# Fitting a minibinder to the mixed surface of Immunity protein 26

A surface that mixes hydrocarbon with charge poses a chemical problem: a binder must cover the nonpolar groups without stripping water from polar ones and leaving them unpaired. Such a site lies on Immunity protein 26 of a polymorphic toxin system from Bacteroidota, where isoleucines and aromatic rings sit among glutamates and lysines.

Target sequence, possibly one domain of the protein: MKKKQKEIPGGIVKIQFDTLFHTYGRILNYGDVALYDKKADKDINDLEEIIRSPIIYKMIVNIGAIERGRWPIIGIIPLEKELQNSKYYLEEIGHPDLCKIKTNGNTIYNRPKEEAAGLEVGAIWDALHVEEFLRDHYAGRENISLKQIDVFGNYKFNTKSY

Starting 71-residue binder: GEFSFDPDSPSDRFILDKRDAEKIMELLKDSTDPEERALYDYLSRHMPGFEVEISERDVVRLLRRVARRRQ

Folding the sequences together gives this model.
């Protein structure tokens, strides 16, 4: 294992999702990472080019992905205001009309399902499954893992056929 | 730490060890009780690629249902 990396908000991580291609993510404030829509086969040294890319999804990720160096930090840019707050939903088990809302690391229970509109799912991803999601995204495939946990269907996969 | 959530927030949730999650799923696999089925389905969706987050409230509900069935 390479030297330990500290999870620093604003950090830009390189995410190799297959043998040929990589993309980039942005370390956020609450254990989460934004994933950029930027497919690359060569290193991008212009950090501003990276952060101008659209964001595919935001995920809470197991801390080991960054601390153990699987996703090396290539630079740091302070977070823009739009990325400083985090909001996610989780299902309430057995209550399909309710949800949990995770706001900046705080969970509020038994909220109306409608409050989850447009929110990402607040599950905690393993790094390998984030990389599988990225492979699917850049191939135009639905990701089975996200489809299963996004029980309200908020995320619309970019596929060729609807 | 597994989480980087706000450490000052009260928490009633657990990260369930995947081995324990498998044991719970085995216990529940044949259940027809709706809440036990919902818990089984939740674990099944999350186990492969996610840390399994479960609330203390979910644990209490499970324990109460197990106790009722033993009567």
């Amino acid at each position: 294992m390479k030297k330990k990396q500290k999870e620093i908000p604003g950090g830009i991580v390189k995410i190799q999702f297959d043998t040929l291609f990589h993309t980039y993510g942005r370390i956020l404030n609450y254990g989460d990472v934004a994933l950029y829509d930027k497919k690359a086969d060569k290193d991008i040294n212009d950090l501003e080019e990276i952060i101008r890319s659209p964001i595919i999804y935001k995920m809470i990720v197991n801390i080991g992905a960054i601390e153990r160096g699987r996703w090396p930090i290539i630079g740091i840019i302070p977070l823009e205001k739009e990325l400083q707050n985090s909001k996610y939903y989780l299902e309430e088990i057995g209550h399909p009309d309710l949800c949990k809302i995770k706001t900046n690391g705080n969970t509020i229970y038994n909220r109306p399902k409608e409050e989850a509109a447009g929110l990402e799912v607040g599950a905690i991803w393993d790094a390998l499954h984030v990389e599988e999601f990225l492979r699917d995204h850049y191939a135009g495939r639905e990701n089975i893992s996200l489809k299963q946990i996004d029980v309200f269907g908020n995320y619309k996969f970019n596929t060729k056929s609807y | 730490g597994e989480f980087s959530f706000d450490p000052d927030s009260p928490s009633d949730r657990f990260i369930l060890d995947k081995r324990d999650a498998e044991k719970i799923m085995e216990l529940l696999k044949d259940s027809t009780d709706p809440e036990e089925r919902a818990l089984y389905d939740y674990l099944s969706r999350h186990m492969p690629g996610f840390e399994v987050e479960i609330s203390e409230r979910d644990v209490v509900r499970l324990l109460r249902r197990v106790a009722r069935r033993r009567q």

All structures and binding outcomes here were computed, and none was measured. Each variant was compared with the parent, meaning the best design up to that point. Substitutions always refer to the binder.

## 1. E2K/D6N

After E2K/D6N, the predicted affinity was about the same. Both substitutions removed acids from loop positions near the binder's N-terminus, and neither acid had a consistent target partner. The variant's placement on the target was uncertain, and the parent was retained.

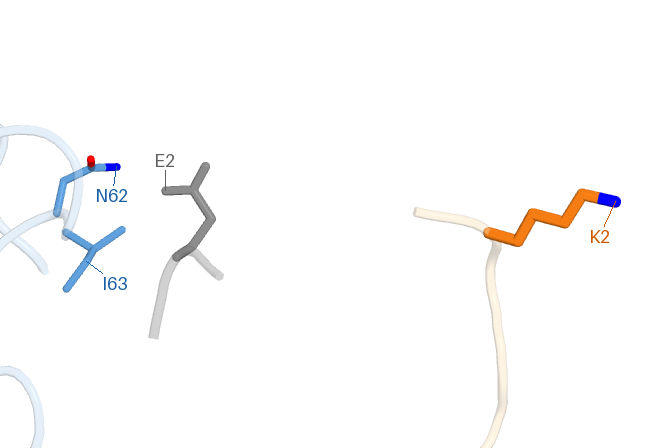
E2K is overlaid on the parent's pose near target Asn62 and Ile63, with the old side chain gray, the new one orange and target residues blue. Here and below, any dashes link polar atoms that lie close in one sampled model; some don't hold up in repeat predictions, and the text doesn't count them.

## 2. M47P

The takeaway for M47P was that predicted binding improved. Loop residue Met47 had made no lasting contact, whereas proline rested against target Ser145. The binder shifted, bringing its Phe50 against target His129 and its Glu56 into a hydrogen bond with the backbone of target Ile93, though also near the like charge of target Glu92. Losses included the salt bridge from binder Lys18 to target Asp126. Proline restricts backbone rotation and may have held the loop in a suitable shape. This variant became the parent.

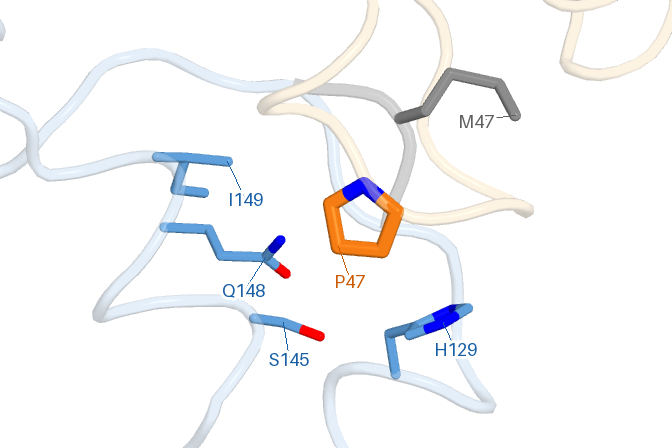
M47P is shown with the old binder overlaid on the new pose, near target His129, Ser145, Gln148 and Ile149.

## 3. Y42H

The predicted binding verdict for Y42H was much worse. Tyr42, in the binder's second helix, had lain against target Glu91 and Ile93. The smaller, more polar histidine may have covered them less well in this setting, but no reliable pose emerged to confirm it. The parent was kept.

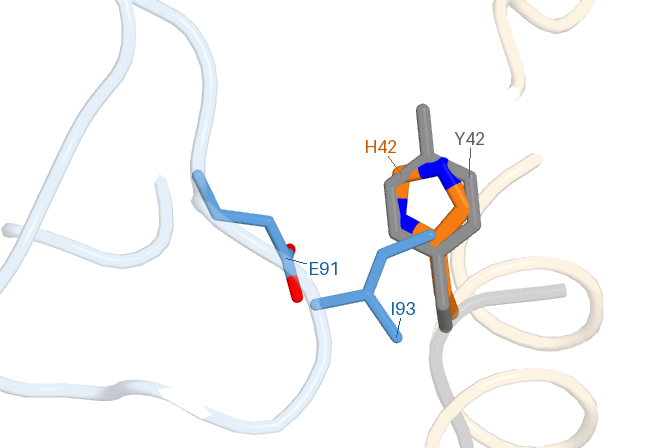
Y42H is shown beside target Glu91 and Ile93.

## 4. Y42W/G49Q/F50M/E56H

With Y42W/G49Q/F50M/E56H, the modelled complex seemed more loosely bound. Binder Phe50 had occupied a largely nonpolar patch formed by target Ala123, Trp125, His129, Ser145 and Ile149, and methionine replaced its flat ring with a flexible chain. The variant also enlarged binder residues 42 and 49 and removed the acid that paired with target Lys100. Its pose was unresolved, no single cause could be assigned, and it was discarded.

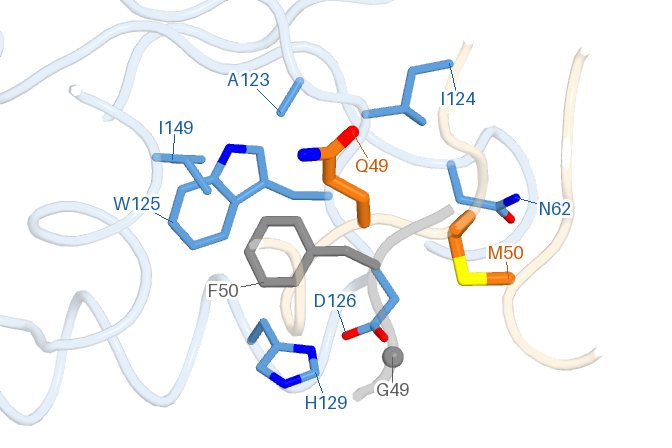
F50M and G49Q are shown near target Ala123, Trp125, Asp126, His129 and Ile149.

## 5. R45S/F50L/I54L/E56L

After R45S/F50L/I54L/E56L, the predicted affinity was far lower. Serine and leucine could not form the salt bridges that binder Arg45 and Glu56 had made with target Glu91 and Lys100. Leu50 kept hydrophobic character without the ring, while the change at strand position 54 was conservative. The model found no dependable arrangement, and the parent stood.

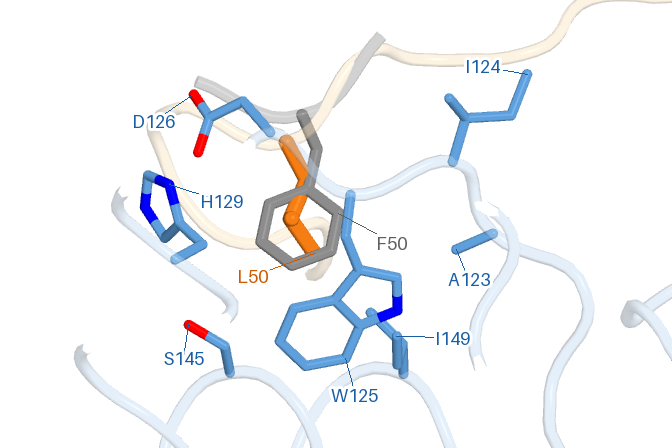
F50L is shown among target Ala123, Trp125, His129, Ser145 and Ile149.

## 6. F50Q/E53Q/S55V/E56Q

The takeaway for F50Q/E53Q/S55V/E56Q was that predicted binding deteriorated sharply. A polar amide replaced the binder's Phe50 ring, and the acids facing target Lys102 and Lys100 were neutralized. Valine also lacked the hydroxyl of binder Ser55, which had hydrogen-bonded to target Tyr109. Any of these could have contributed, and the variant, which had no clear pose, was dropped.

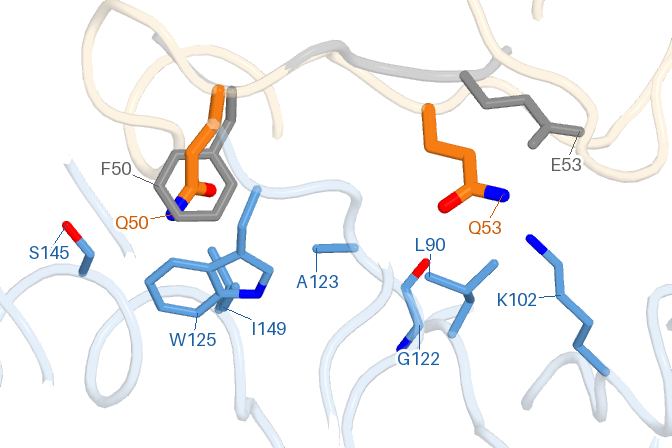
F50Q and E53Q are shown near target Lys102, Ala123, Trp125 and Ile149.

## 7. P48H/I54W/S55E/V59Q

The predicted binding verdict for P48H/I54W/S55E/V59Q was much worse. Binder Pro48 had hydrogen-bonded through its backbone to target His129, so replacing it may have loosened a useful loop shape. The other substitutions added bulk or polarity where the binder met target Ile93 and Tyr109. The docking was too uncertain to separate these effects, and the parent remained.

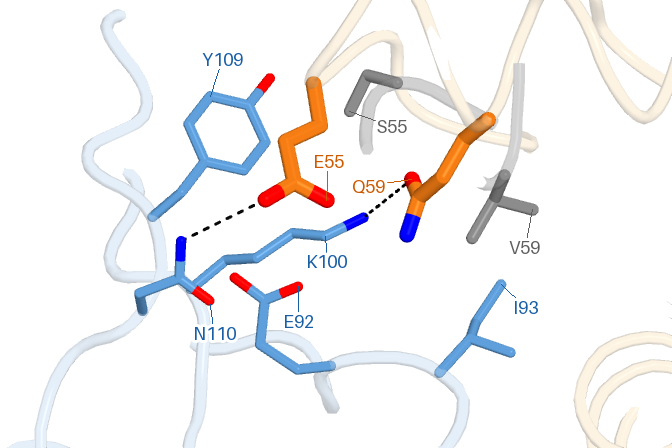
S55E and V59Q are shown near target Glu92, Ile93, Lys100 and Tyr109.

## 8. R45N/H46I/G49Q/I54S

With R45N/H46I/G49Q/I54S, the modelled complex seemed far more loosely bound. Asparagine lacked the reach and charge with which binder Arg45 had engaged target Glu91, and isoleucine replaced the ring lying on target Ile149. Binder Gly49 and Ile54 had only grazed the target, but may have mattered to the fold. No trustworthy pose was obtained, and the variant was set aside.

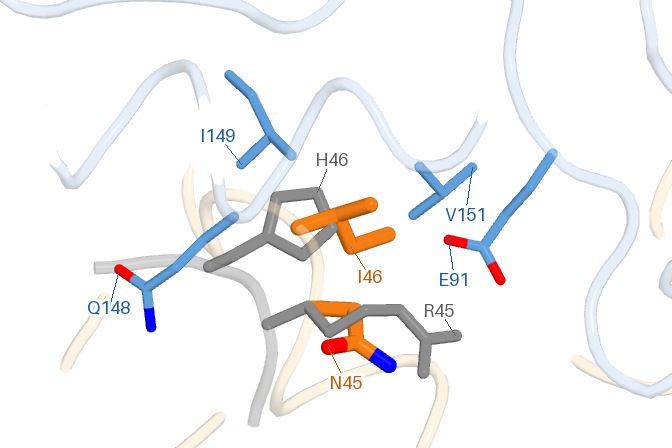
R45N and H46I are overlaid on the parent's pose near target Glu91, Gln148, Ile149 and Val151.

## 9. Y42M/E51Q

After Y42M/E51Q, the predicted affinity was far lower. The binder lost its ring against target Glu91 and Ile93, and Glu51, a loop residue hydrogen-bonded to target Asn62, became an amide. Glutamine can still form hydrogen bonds, which cast some suspicion on the lost ring, although the pose was undefined and neither change was tested alone. The parent was retained.

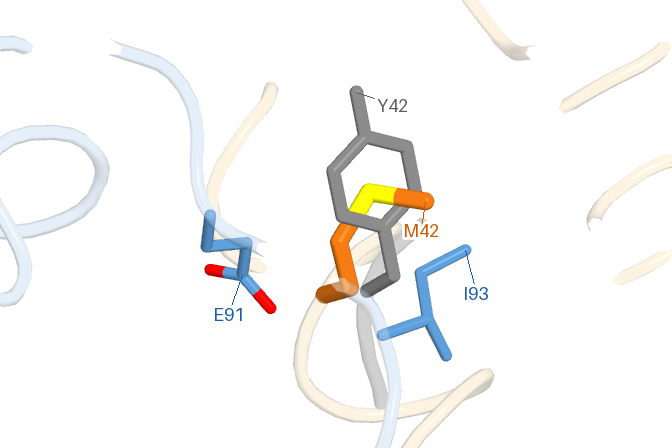
Y42M is shown beside target Glu91 and Ile93.

## 10. Y42R/F50A/E53Q/S55K

The takeaway for Y42R/F50A/E53Q/S55K was that predicted binding deteriorated greatly. Alanine could fill little of the space held by binder Phe50. The other changes made the binder more positive, removing the partner of target Lys102 and adding a lysine near the same basic region. Poor packing and repulsion were both plausible, but the placement was unreliable. The variant was not kept.

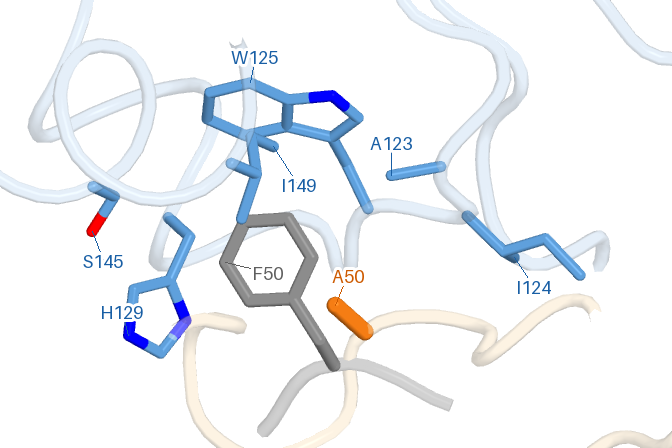
F50A is overlaid on the parent's pose among target Ala123, Trp125, His129, Ser145 and Ile149.

## 11. S44N

The predicted binding verdict for S44N was worse. Ser44, in the binder's second helix, had brushed target Gln148, whereas asparagine had no regular partner. Farther away, binder Ser55 lost its packing on target Tyr109 and binder Glu56 its hydrogen bond to the target Ile93 backbone, while other contacts formed. These scattered changes gave no clear explanation, and the parent stood.

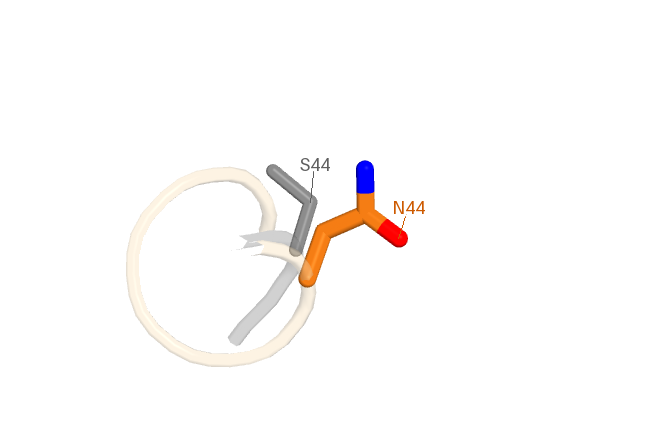
S44N is shown with no target residue close enough to be drawn.

## 12. Y42H/S55F/E56S/V59E

With Y42H/S55F/E56S/V59E, the modelled complex seemed more tightly bound, and it became the parent. Binder Phe55 spread across target Leu90, Lys100, Thr107 and Tyr109, with a backbone hydrogen bond to the last. Lysine's long hydrocarbon stem can support a ring in this way. Binder Ser56 hydrogen-bonded to target Glu92, where two acids had previously been neighbours.

Glu59, in the binder's third helix, took over the former roles of Glu56: a salt bridge to target Lys100, a hydrogen bond to the target Ile93 backbone, and an unfavorable closeness to target Glu92. Binder His42 kept the tyrosine's packing and added a hydrogen bond to target Glu91. Since Y42H alone had been predicted to weaken binding greatly, its effect apparently depended on context or was outweighed. The gain belonged to the set.

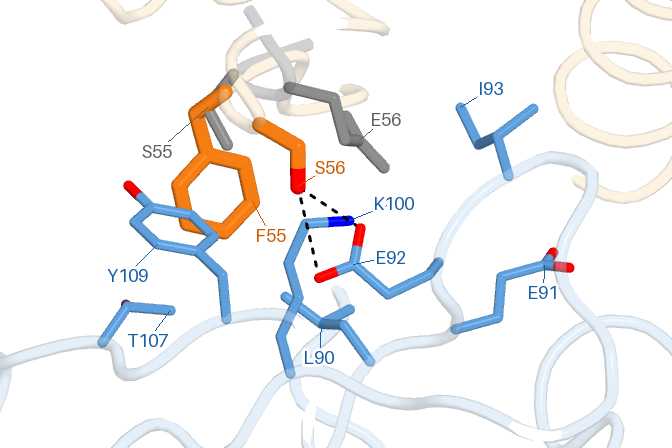
E56S and S55F are shown near target Leu90, Glu92, Lys100, Thr107 and Tyr109.

## 13. E51I

After E51I, the predicted affinity was far lower. Binder Glu51 had hydrogen-bonded to target Asn62 and paired backbone to backbone with target Ile124. Isoleucine is nonpolar and branches close to the main chain, so it may have crowded this edge or suited its polar groups poorly. No credible pose was available to check, and the parent was kept.

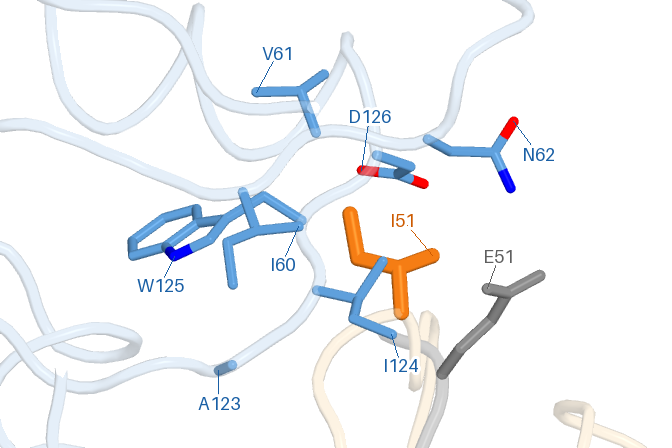
E51I is overlaid on the parent's pose near target Asn62, Ala123, Ile124 and Trp125.

## 14. D41E/H46Y

The takeaway for D41E/H46Y was that predicted binding improved. Binder Tyr46 lay on target Ile149, as histidine had, and its larger ring may have covered the side chain better. Position 41 made no persistent contact in either form, though glutamate generally suits a helix better than aspartate. Binder Arg45 gained a backbone hydrogen bond to target Gln148, and binder Phe55 reached target Lys102. The pair, whose contributions were not separated, was carried forward.

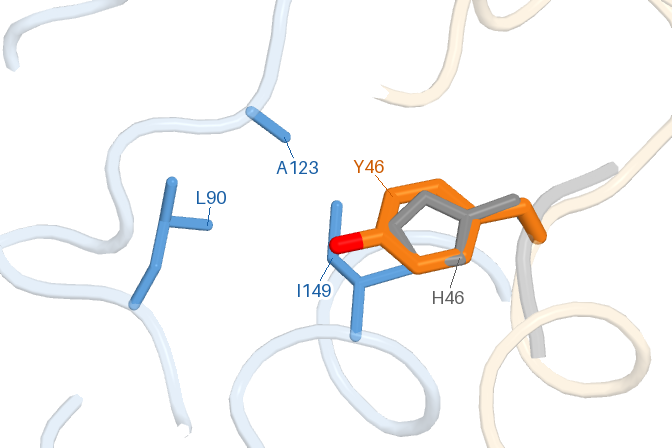
H46Y is shown near target Leu90, Ala123 and Ile149.

## 15. P47L/F50Y/E51L/I54T

The predicted binding verdict for P47L/F50Y/E51L/I54T was much worse. The binder moved, and its Leu47 lost proline's contact with target Ser145. Tyr50 stayed on target Trp125, Ser145 and Ile149 but left Ile124 and His129. Binder Leu51 paired with the target Ile124 backbone but lost the bond to Asn62. Although binder Thr54 reached target Thr107 and Tyr109, Phe55 came away from target Leu90, Lys100 and Lys102. Disturbing both aromatic contacts probably outweighed the gains, and the variant was discarded.

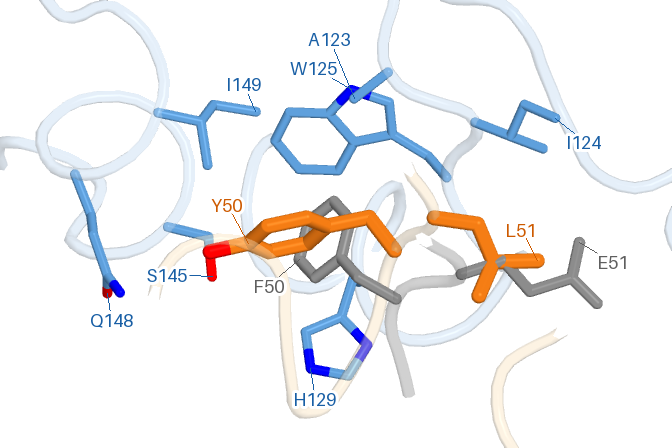
F50Y and E51L are shown near target Ile124, Trp125, His129, Ser145 and Ile149.

## 16. A38L/L39A/P48G/F50M

With A38L/L39A/P48G/F50M, the modelled complex seemed far more loosely bound. The first two substitutions exchanged small and large side chains where the binder's second helix met target Ile93. The others replaced a rigid proline and the Phe50 ring with flexible residues. Either pair could have spoiled the fit, but the pose remained in doubt. The parent was retained.

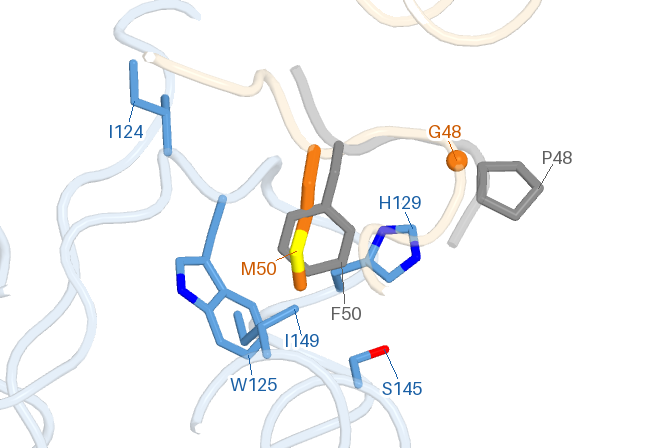
F50M and P48G are shown near target Ile124, Trp125, His129, Ser145 and Ile149.

## 17. L39A/P48A/F50Y/S56F

After L39A/P48A/F50Y/S56F, the predicted affinity was far lower. The variant trimmed a side chain touching target Ile93, relaxed the binder loop beside target His129 and brought a hydroxyl to the largely nonpolar patch around target Trp125. Binder Phe56 also lacked serine's means of hydrogen-bonding to target Glu92. With no settled pose, the cause stayed open, and the parent stood.

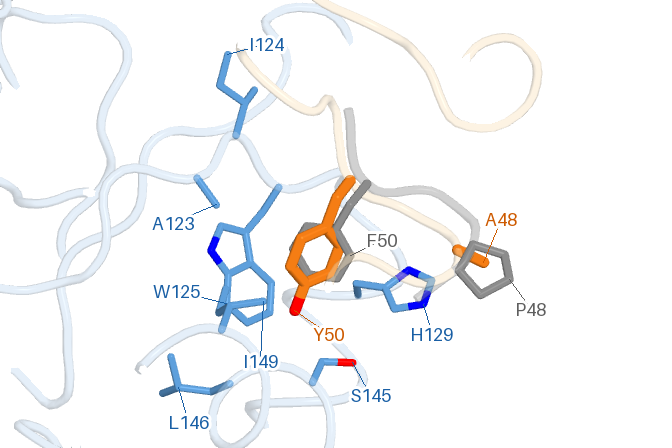
F50Y and P48A are shown near target Trp125, His129, Ser145 and Ile149.

## 18. E51K

The takeaway for E51K was that predicted binding held about steady. Binder Lys51 lost the hydrogen bond to target Asn62 and only skimmed that residue and target Ile124. Neither the bond nor the negative charge therefore seemed essential. Unlike isoleucine, lysine is unbranched and can turn its polar tip toward water, which may explain the tolerance. The parent was kept.

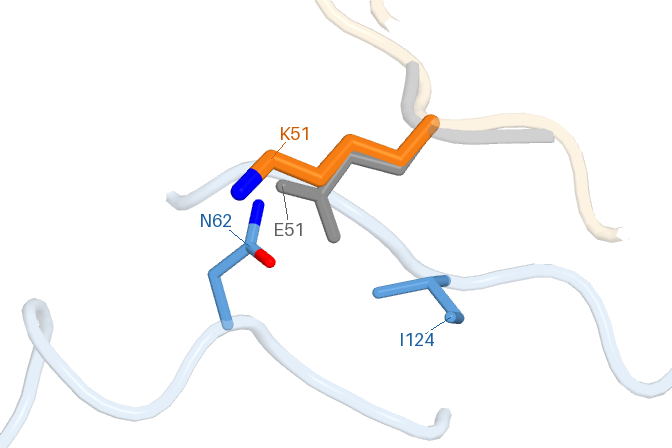
E51K is shown beside target Asn62 and Ile124.

## 19. E59V

The predicted binding verdict for E59V was worse. Restoring the original valine removed this position's salt bridge to target Lys100 and its contacts with target Ile93. Binder Asp58 took up the lysine, but binder Phe55 and Ser56 lost their hydrogen bonds to target Tyr109 and Glu92. This isolated reversal suggested that Glu59 helped to position its neighbours, despite lying near a target acid. The parent was retained.

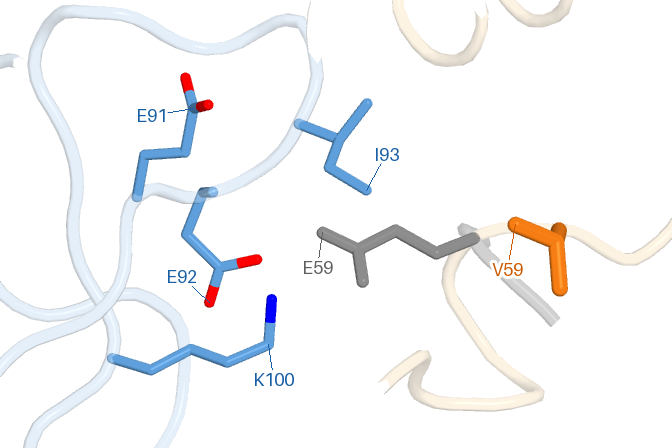
E59V is shown near target Glu91, Glu92, Ile93 and Lys100.

## What the predictions favor at this site

The best design was variant 14, which carried D41E/Y42H/H46Y/M47P/S55F/E56S/V59E. It was predicted to bind far better than the starting design, with a confidently modelled interface.

Final sequence: GEFSFDPDSPSDRFILDKRDAEKIMELLKDSTDPEERALYEHLSRYPPGFEVEIFSRDEVRLLRRVARRRQ

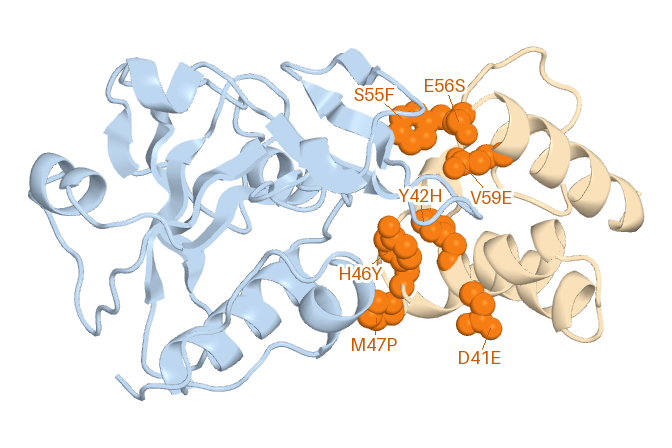
The final complex is shown with the target pale blue, the binder pale orange and the side chains that differ from the start as orange spheres.

The predictions favored two aromatic anchors on the binder: Phe50 against target Ile124, Trp125, His129 and Ile149, and Phe55 across target Leu90, Lys100, Lys102, Thr107 and Tyr109. Every variant replacing Phe50 fared worse, though each carried other substitutions. Binder Pro47 and Pro48 gave a stiff loop beside target Ser145 and His129, and Tyr46 covered target Ile149. Binder Ala38, Leu39 and His42 lay against target Ile93.

Around this packing, the models favored matched polar groups: binder Arg45 and His42 for target Glu91, a small hydroxyl at binder position 56 for target Glu92, and acids at binder positions 53 and 59 for target Lys102 and Lys100. Single substitutions gave the firmest support to Pro47 and Glu59, and showed that binder position 51 accepted either charge. The predictions argued against isoleucine at 51, asparagine at 44, histidine at 42 without its accompanying changes, and combinations that removed the loop prolines or left the target's charges unpaired.